The target is a bacterial PPC domain-containing protein, possibly a single domain of a longer chain, and the binder is a nanobody.

Target sequence: MEHYLDAPSGTYLLVLRKGEELIEQLAGFAAAERMQGAWVDIVGGASAVTLGYYDPSAREYQWQEFTEPLEIVGARGDLAIIDGRPAWHIHGTFSRADYSVLGGHVKACTIGLTGEVLLTPRQRPLTRVYDEETGLKLLAQP

Starting nanobody, numbered sequentially rather than by an antibody scheme: DVQLQASGGGSVQAGGSLRLSCVASQNMDKDTLFGWYRQVPGSQRERVALILGGLIKYAGSVEGRFTISRDNAKNSIYLQMNNLKPEDSAVYYCRALDDFGYWGQGTQVTVSS

This is the structural model for those sequences.
Amino acid sequence: MEHYLDAPSGTYLLVLRKGEELIEQLAGFAAAERMQGAWVDIVGGASAVTLGYYDPSAREYQWQEFTEPLEIVGARGDLAIIDGRPAWHIHGTFSRADYSVLGGHVKACTIGLTGEVLLTPRQRPLTRVYDEETGLKLLAQP
Amino acid sequence: DVQLQASGGGSVQAGGSLRLSCVASQNMDKDTLFGWYRQVPGSQRERVALILGGLIKYAGSVEGRFTISRDNAKNSIYLQMNNLKPEDSAVYYCRALDDFGYWGQGTQVTVSS
């Protein structure tokens, strides 16, 4: 993965290559830069994606892996601190060869051709804490 | 960081079995994506198996021979490797893919003909 700082805006352009793992690369970058809050916006191509759907009544994620060429129509989300550790929360939309669309919580994404990420760091940390009503770790006020 | 250490490697003849273990340094979230990976020197690491909740996947080269499992009470991930072949010889690693942790040392598996 290559990274480029745009000093005037304080934003990064990240460029991922074929075969790189999107979430793993984002986690490594956030750790190296010691980030405690950020936003990402992502376009590109994937060769595999693992998507989740949260079932509110079961309080469980349903997970599925899709292994096929996909357009990353858009993926976006935040970096927040959970129990003292950085974690990415990203949702995405992916187009198949027949233009049908998949979407959900992105647990993993293998880059198929290229991945292009706009990363906007926050000065103030973001934090997530467990919420009894939903069973999810939700953004808390700083 | 969640630190993951693989163990249980060794030398075995073709057709033999080994069971690899991976222990996390702290409690693992039920929705953490874990994988077993292997690497031959000079090659890229390849995913051998993946577990995420009820989702389990294998590389085609090991399907039917390897079984991944998870014991949340022991913070452990296992890889049962049966009917081993010389091409299975590699350093094996375990990793959480949604974590920025380190690969660690891995565990060597050597299968002789």

The site is mostly strand, with a helix alongside. The target's strands offer the aromatic Trp63, acidic Glu60 and Glu65, and basic Arg85, Lys107 and Lys137, while the helix carries Ile23 and Glu24. The starting nanobody, our first incumbent, meets this surface with all three CDR loops and some framework. All structures and binding effects here are model predictions, so experiments might show something different.

## Variant 1: F100I

Q: Phe100, in the binder's CDR3, rests against target Ala27, Gly28 and Ala31. What happens if isoleucine replaces the ring?

A: Computed binding barely moves, and the incumbent stays. Ile100 still covers both target alanines, though not Gly28. In this pose, a smaller nonpolar group seems sufficient.

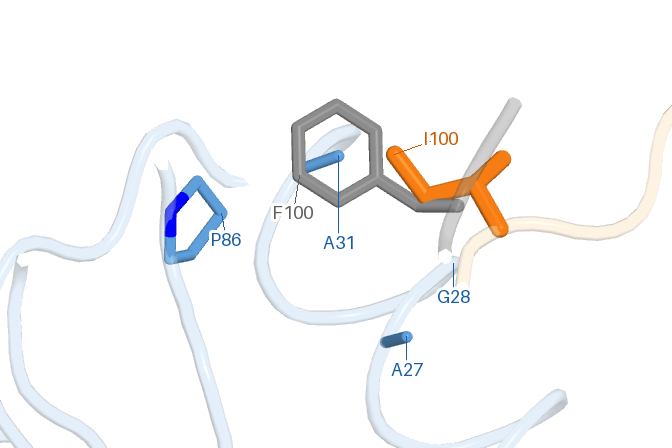
F100I near target Ala27, Gly28, Ala31 and Pro86, with the old side chain gray, the new one orange and target residues blue. The close-ups each come from a single predicted structure, whose polar contacts are dashed; the text goes by what most predictions agree on, which may be fewer bonds.

## Variant 2: D99Y

Q: Asp99 of CDR3 only grazes target Ala27. How does a tyrosine fare there?

A: Predicted affinity rises, and D99Y is carried forward. Tyr99 makes no consistent contact with the target, and binder Lys57 stops packing against target Glu65, so the contacts do not explain the gain.

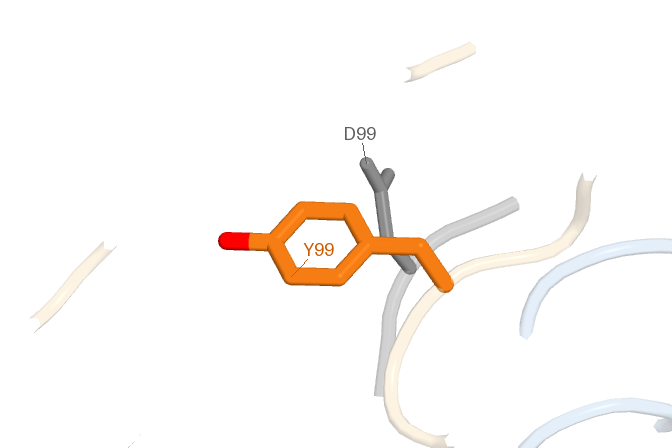
D99Y, with no target residue near enough to draw.

## Variant 3: L97T+D98Q

Q: In CDR3, Leu97 brushes target Glu24 and Ala108, while Asp98 forms a salt bridge with target Lys107. What if both become neutral and polar?

A: The predicted effect is neutral, so neither edit is kept. Thr97 lies against target Glu21, and Gln98 against target Ile23 and Lys107. Either the salt bridge contributes little or the new packing makes up for it.

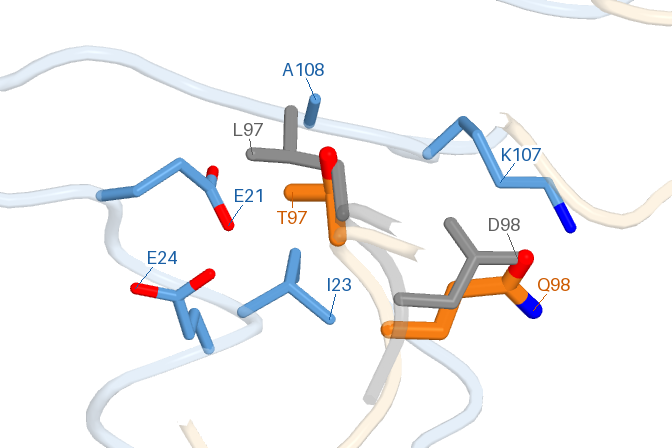
L97T+D98Q among target Glu21, Ile23, Glu24, Lys107 and Ala108.

## Variant 4: L55W+R95N

Q: Leu55 of CDR2 sits on target Trp63 and Gln64, and Arg95 of CDR3 pairs with target Glu24. What comes of enlarging the first and shortening the second?

A: A large predicted loss, and the incumbent holds. The pose shifts: Trp55 hydrogen-bonds to target Glu65, which loses its salt bridge to binder Arg47 and gains one to Lys57. Asn95 makes no stable contact. Added bulk, lost charge or both could be responsible.

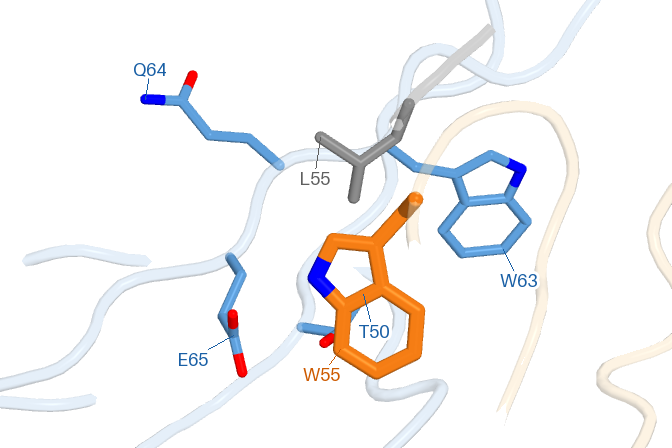
The L55W edit beside target Thr50, Trp63, Gln64 and Glu65.

## Variant 5: Q26D

Q: Gln26 of CDR1 hydrogen-bonds to target Arg85. What does a negative charge do here?

A: Predicted affinity is essentially unchanged, and Gln26 stays. Asp26 does form a salt bridge with that arginine, but exchanging one polar interaction for another may earn little, since charged groups must shed water to pair.

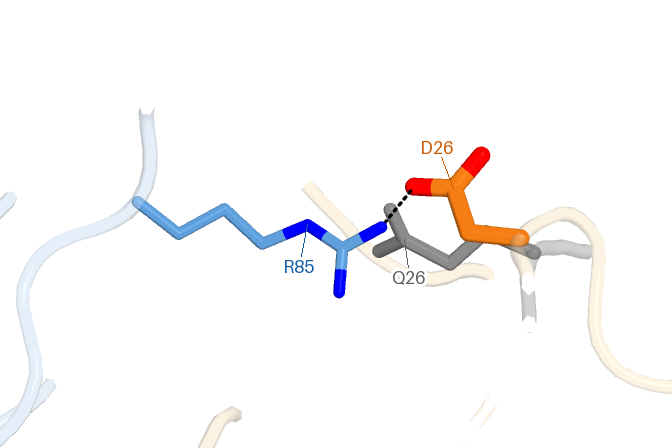
Q26D next to target Arg85.

## Variant 6: L33P

Q: In the incumbent, Leu33 of CDR1 packs against target Thr50 and Lys107. What follows from a proline?

A: Computed binding goes down sharply, and the edit is dropped. No reliable pose emerges. Proline lacks leucine's reach, removes a backbone NH and constrains the chain, any of which might unsettle this contact.

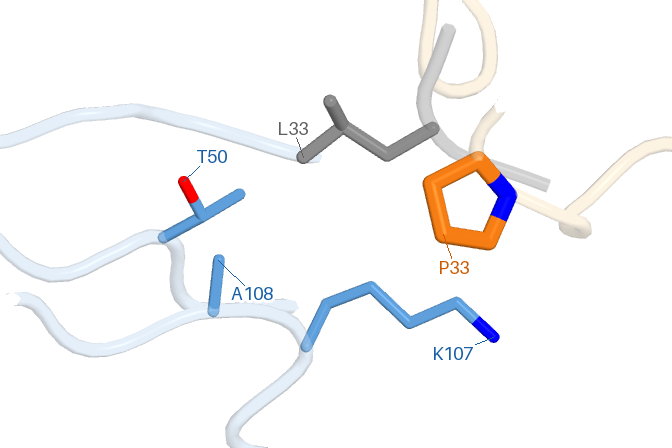
L33P with target Thr50, Lys107 and Ala108.

## Variant 7: L52G

Q: Leu52 of CDR2 touches target Trp63 and Lys107. What if glycine takes its place?

A: The predicted effect is strongly negative, so Leu52 remains. The binder can no longer be placed with confidence. An indole ring and a lysine's hydrocarbon stem both offer nonpolar surface, which glycine presumably leaves uncovered.

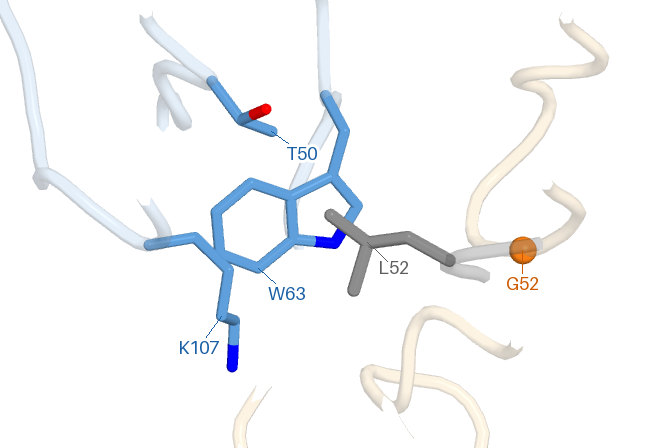
L52G by target Thr50, Trp63 and Lys107.

## Variant 8: Q26V+D31W

Q: In CDR1, Gln26 bonds to target Arg85. Asp31 sits near the like-charged target Glu60, hydrogen-bonds to target Trp63 and makes a backbone hydrogen bond with target Lys107. How do two hydrophobic replacements fare?

A: Predicted affinity falls steeply, and both are discarded. The pose is too uncertain to read contacts from. Losing Asp31's hydrogen bonding may outweigh any relief of repulsion, though Val26 could share the blame.

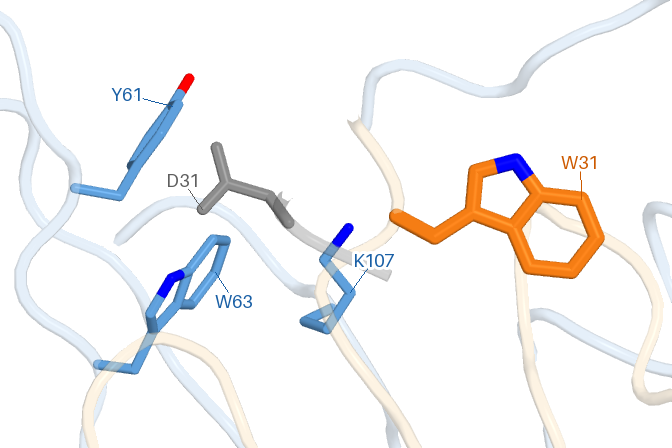
The D31W edit, laid onto the incumbent's pose, near target Tyr61, Trp63 and Lys107.

## Variant 9: L33G+L52I

Q: Binder Leu33 meets target Thr50 and Lys107, and binder Leu52 meets target Trp63 and Lys107. What if the first loses its side chain and the second becomes its isomer?

A: Computed binding goes far down, leaving the incumbent in place. The nanobody docks differently, with Gly33 making no lasting contact and Ile52 moving to target Glu21, Ile23 and Ala108. Glycine is the more drastic change and the likelier cause, but the pair cannot prove it.

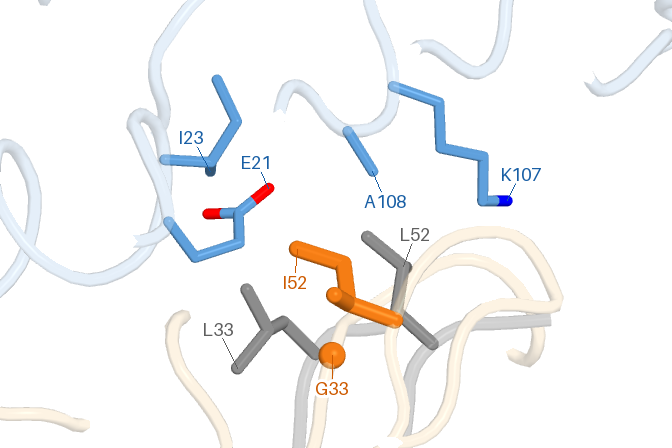
L33G+L52I, with the old binder laid onto the new pose, near target Glu21, Ile23, Lys107 and Ala108.

## Variant 10: L52I+G101D

Q: Binder Leu52 lies on target Trp63 and Lys107, while Gly101 of CDR3 has no regular partner. What do isoleucine and aspartate bring?

A: A predicted gain, and this variant becomes the incumbent. Ile52 keeps both contacts, and Asp101 packs against target Glu24 and hydrogen-bonds to its backbone. The pose shifts, so that target Glu24 pairs with framework Arg45 instead of Arg95. Binder Asp31 reaches target Tyr61 and Leu55 reaches target Glu65, while Gln26 and Asp29 let go of target Arg85 and Lys137. This reseating may underlie the gain, but neither edit can be credited alone.

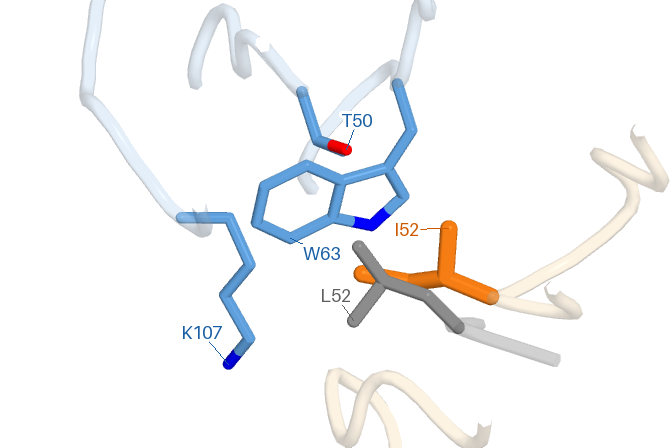
The L52I edit against target Thr50, Trp63 and Lys107.

## Variant 11: L33P

Q: Binder Leu33 still touches target Thr50 and Lys107. How does proline do in the new incumbent?

A: Again the predicted loss is large, and leucine stays. No trustworthy pose is found, which suggests that both arrangements depend on this residue's packing or backbone shape.

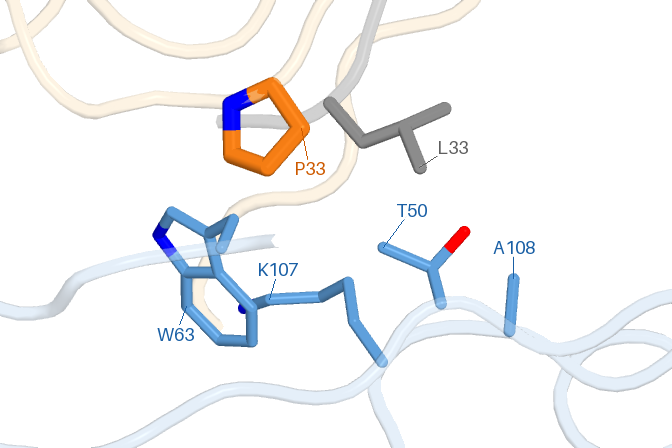
L33P amid target Thr50, Trp63, Lys107 and Ala108.

## Variant 12: D98S

Q: Binder Asp98 now holds target Lys107 through a backbone hydrogen bond. What does serine change?

A: Computed binding stays level, and the edit is not adopted. Ser98 preserves the bond, and binder Lys30 adds one to the backbone of target Arg59. As with glutamine earlier, the charge at position 98 appears dispensable.

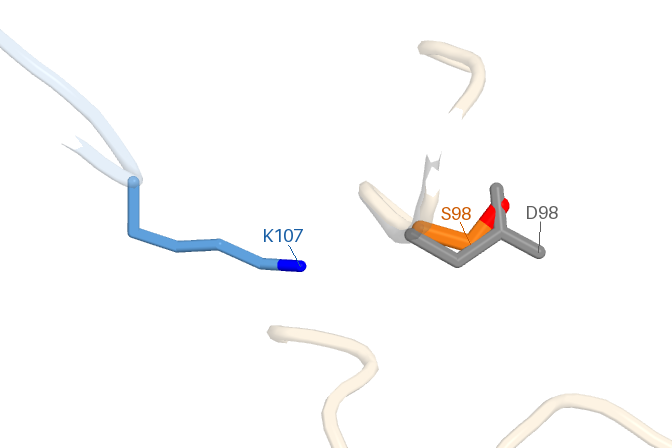
D98S beside target Lys107.

## Variant 13: D31F+L33V

Q: Binder Asp31 nestles against target Tyr61 and Trp63, with hydrogen bonds to Trp63 and Lys107, and binder Leu33 spans target Thr50 and Lys107. What about phenylalanine and valine?

A: Predicted affinity falls a long way, and the incumbent stands. No dependable pose remains. Phenylalanine may crowd its site and valine may be too short, but their effects cannot be separated.

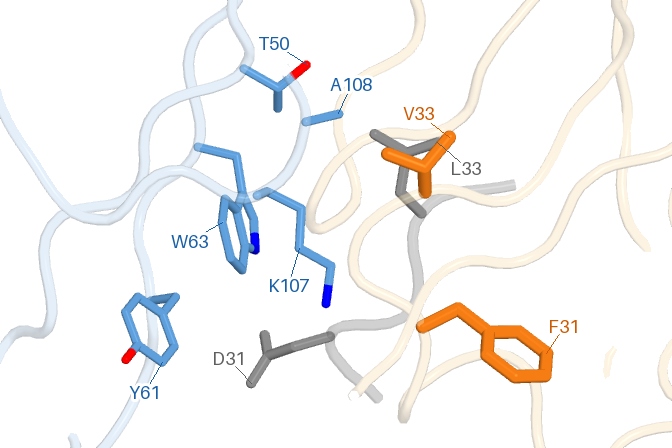
D31F+L33V, laid onto the incumbent's pose, with target Thr50, Tyr61, Trp63, Lys107 and Ala108.

## Variant 14: Y99F

Q: In the current pose, binder Tyr99 packs against target Ile82 and Lys137. What happens without its hydroxyl?

A: There is no appreciable predicted change, so tyrosine is retained. Phe99 touches the same two residues, suggesting that the ring supplies the contact.

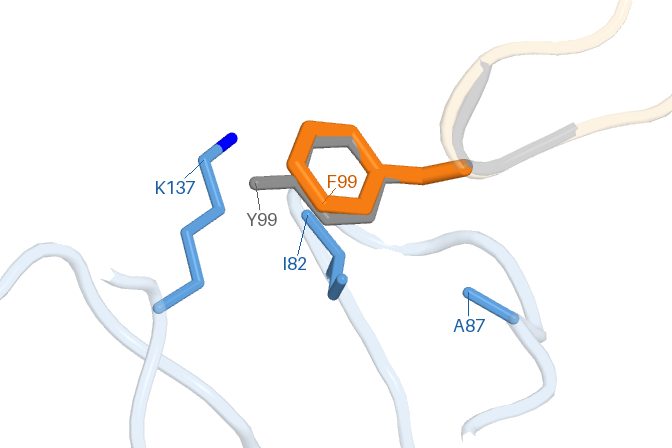
Y99F near target Ile82, Ala87 and Lys137.

## Variant 15: L55Y+F100R

Q: Binder Leu55 covers target Trp63, Gln64 and Glu65, and binder Phe100 now lies on target Ile82, Arg85, Pro86 and Ala87. How do tyrosine and arginine compare?

A: The predicted effect is negative, and the pair is set aside. Tyr55 keeps leucine's partners, but Arg100 leaves its patch for target Ala27 and a salt bridge with Glu24. Binder Arg45 and Arg95 lose their bridges to target Glu24 and Glu21, although Lys57 gains one to Glu65. Arg100 may be competing with Arg45 while giving up useful packing, though Tyr55 could also contribute.

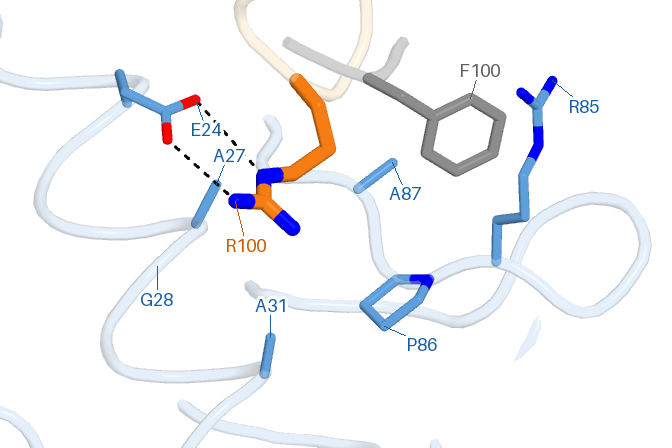
The F100R edit with target Glu24, Ala27, Ile82's neighbours Arg85, Pro86 and Ala87, and nearby Gly28 and Ala31.

## Variant 16: L33D

Q: Binder Leu33 rests on target Thr50 and the positively charged Lys107. What does an aspartate do there?

A: Computed binding goes down heavily, and the edit is rejected. With no convincing pose, there is no evidence of a salt bridge. The position probably needs nonpolar packing of leucine's reach, which would also fit the proline, glycine and valine variants.

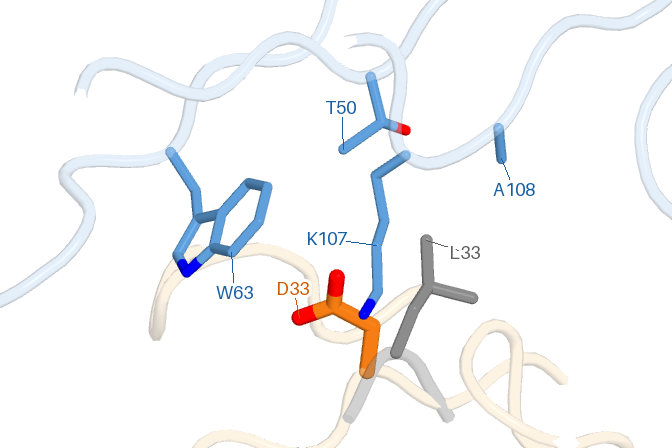
L33D, laid onto the incumbent's pose, by target Thr50, Trp63, Lys107 and Ala108.

## Variant 17: K57Y+L97W

Q: Lys57 of CDR2 leans on target Glu65. Binder Leu97 packs against target Ile23 and Lys107, with a backbone hydrogen bond to the latter. What if both turn aromatic?

A: The result is a large predicted loss, and neither is kept. Both new residues retain the old contacts, but binder Asp98 loses its bond to target Lys107. Binder Asp101 loses its hold on target Glu24, leaving their like charges close together. Tryptophan's bulk may distort CDR3, although removing Lys57's charge could matter too.

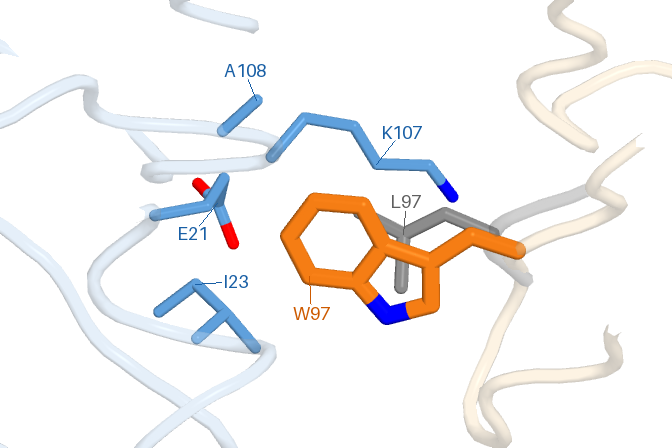
The L97W edit among target Glu21, Ile23, Lys107 and Ala108.

## Variant 18: D31Y

Q: Binder Asp31 contacts target Tyr61, Trp63 and Lys107. What does tyrosine, a ring that can also hydrogen-bond, do on its own?

A: Predicted affinity falls sharply, so Asp31 stays. The binder finds no secure placement. Every aromatic tried here accompanies a large predicted loss, and this single edit suggests that the space suits a small polar side chain.

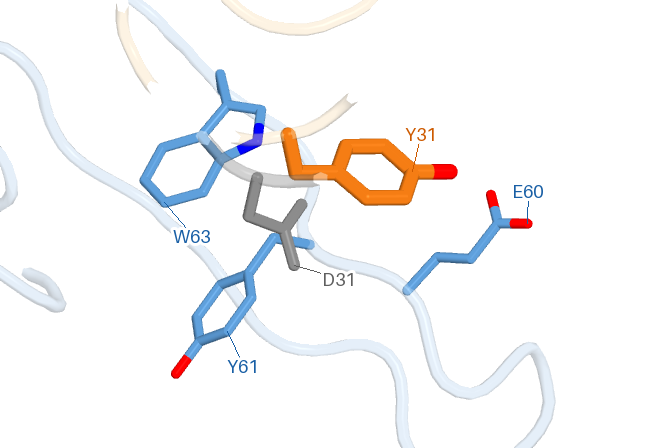
D31Y, laid onto the incumbent's pose, near target Glu60, Tyr61 and Trp63.

## What the target wants

The best design overall is variant 10, carrying L52I+D99Y+G101D. Its computed binding is far above that of the start, and its interface is modelled with confidence.

Final sequence: DVQLQASGGGSVQAGGSLRLSCVASQNMDKDTLFGWYRQVPGSQRERVALIIGGLIKYAGSVEGRFTISRDNAKNSIYLQMNNLKPEDSAVYYCRALDYFDYWGQGTQVTVSS

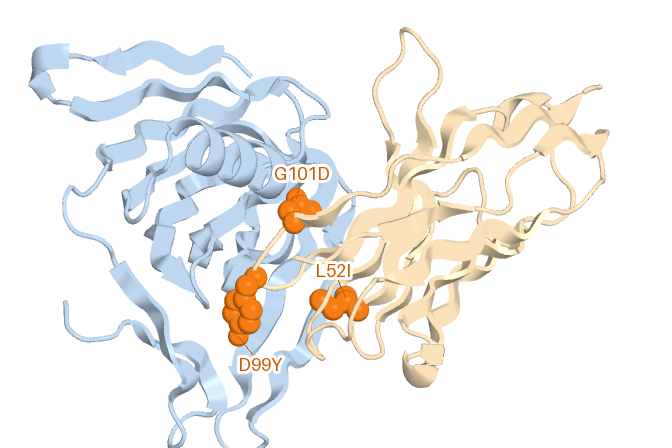
The final complex, with the target pale blue, the binder pale orange and side chains that differ from the start as orange spheres.

The predictions favor a closely fitted centre around target Thr50, Trp63 and Lys107. On the binder, that means leucine at 33, leucine or isoleucine at 52, and the small, hydrogen-bonding Asp31. Binder Leu55 and Leu97 flank this centre, though they are changed only alongside other edits.

In CDR3, the predictions favor an aromatic ring at 99, with the hydroxyl optional, and Phe100 against target Ile82 through Ala87. Binder Asp101, favored together with Ile52, holds the backbone of target Glu24. Binder Arg45, Arg47 and Arg95 pair with target Glu24, Glu65 and Glu21, although none is tested alone. Positions 26 and 98 accept the polar substitutes tried.

The predictions argue against aromatics at 31, proline or aspartate at 33, and glycine at 52. Less certainly, they disfavor shrinking 33, large rings at 55, 57 or 97, asparagine at 95 and arginine at 100. A new salt bridge is no guarantee of a predicted gain here, so preserving the central packing comes first.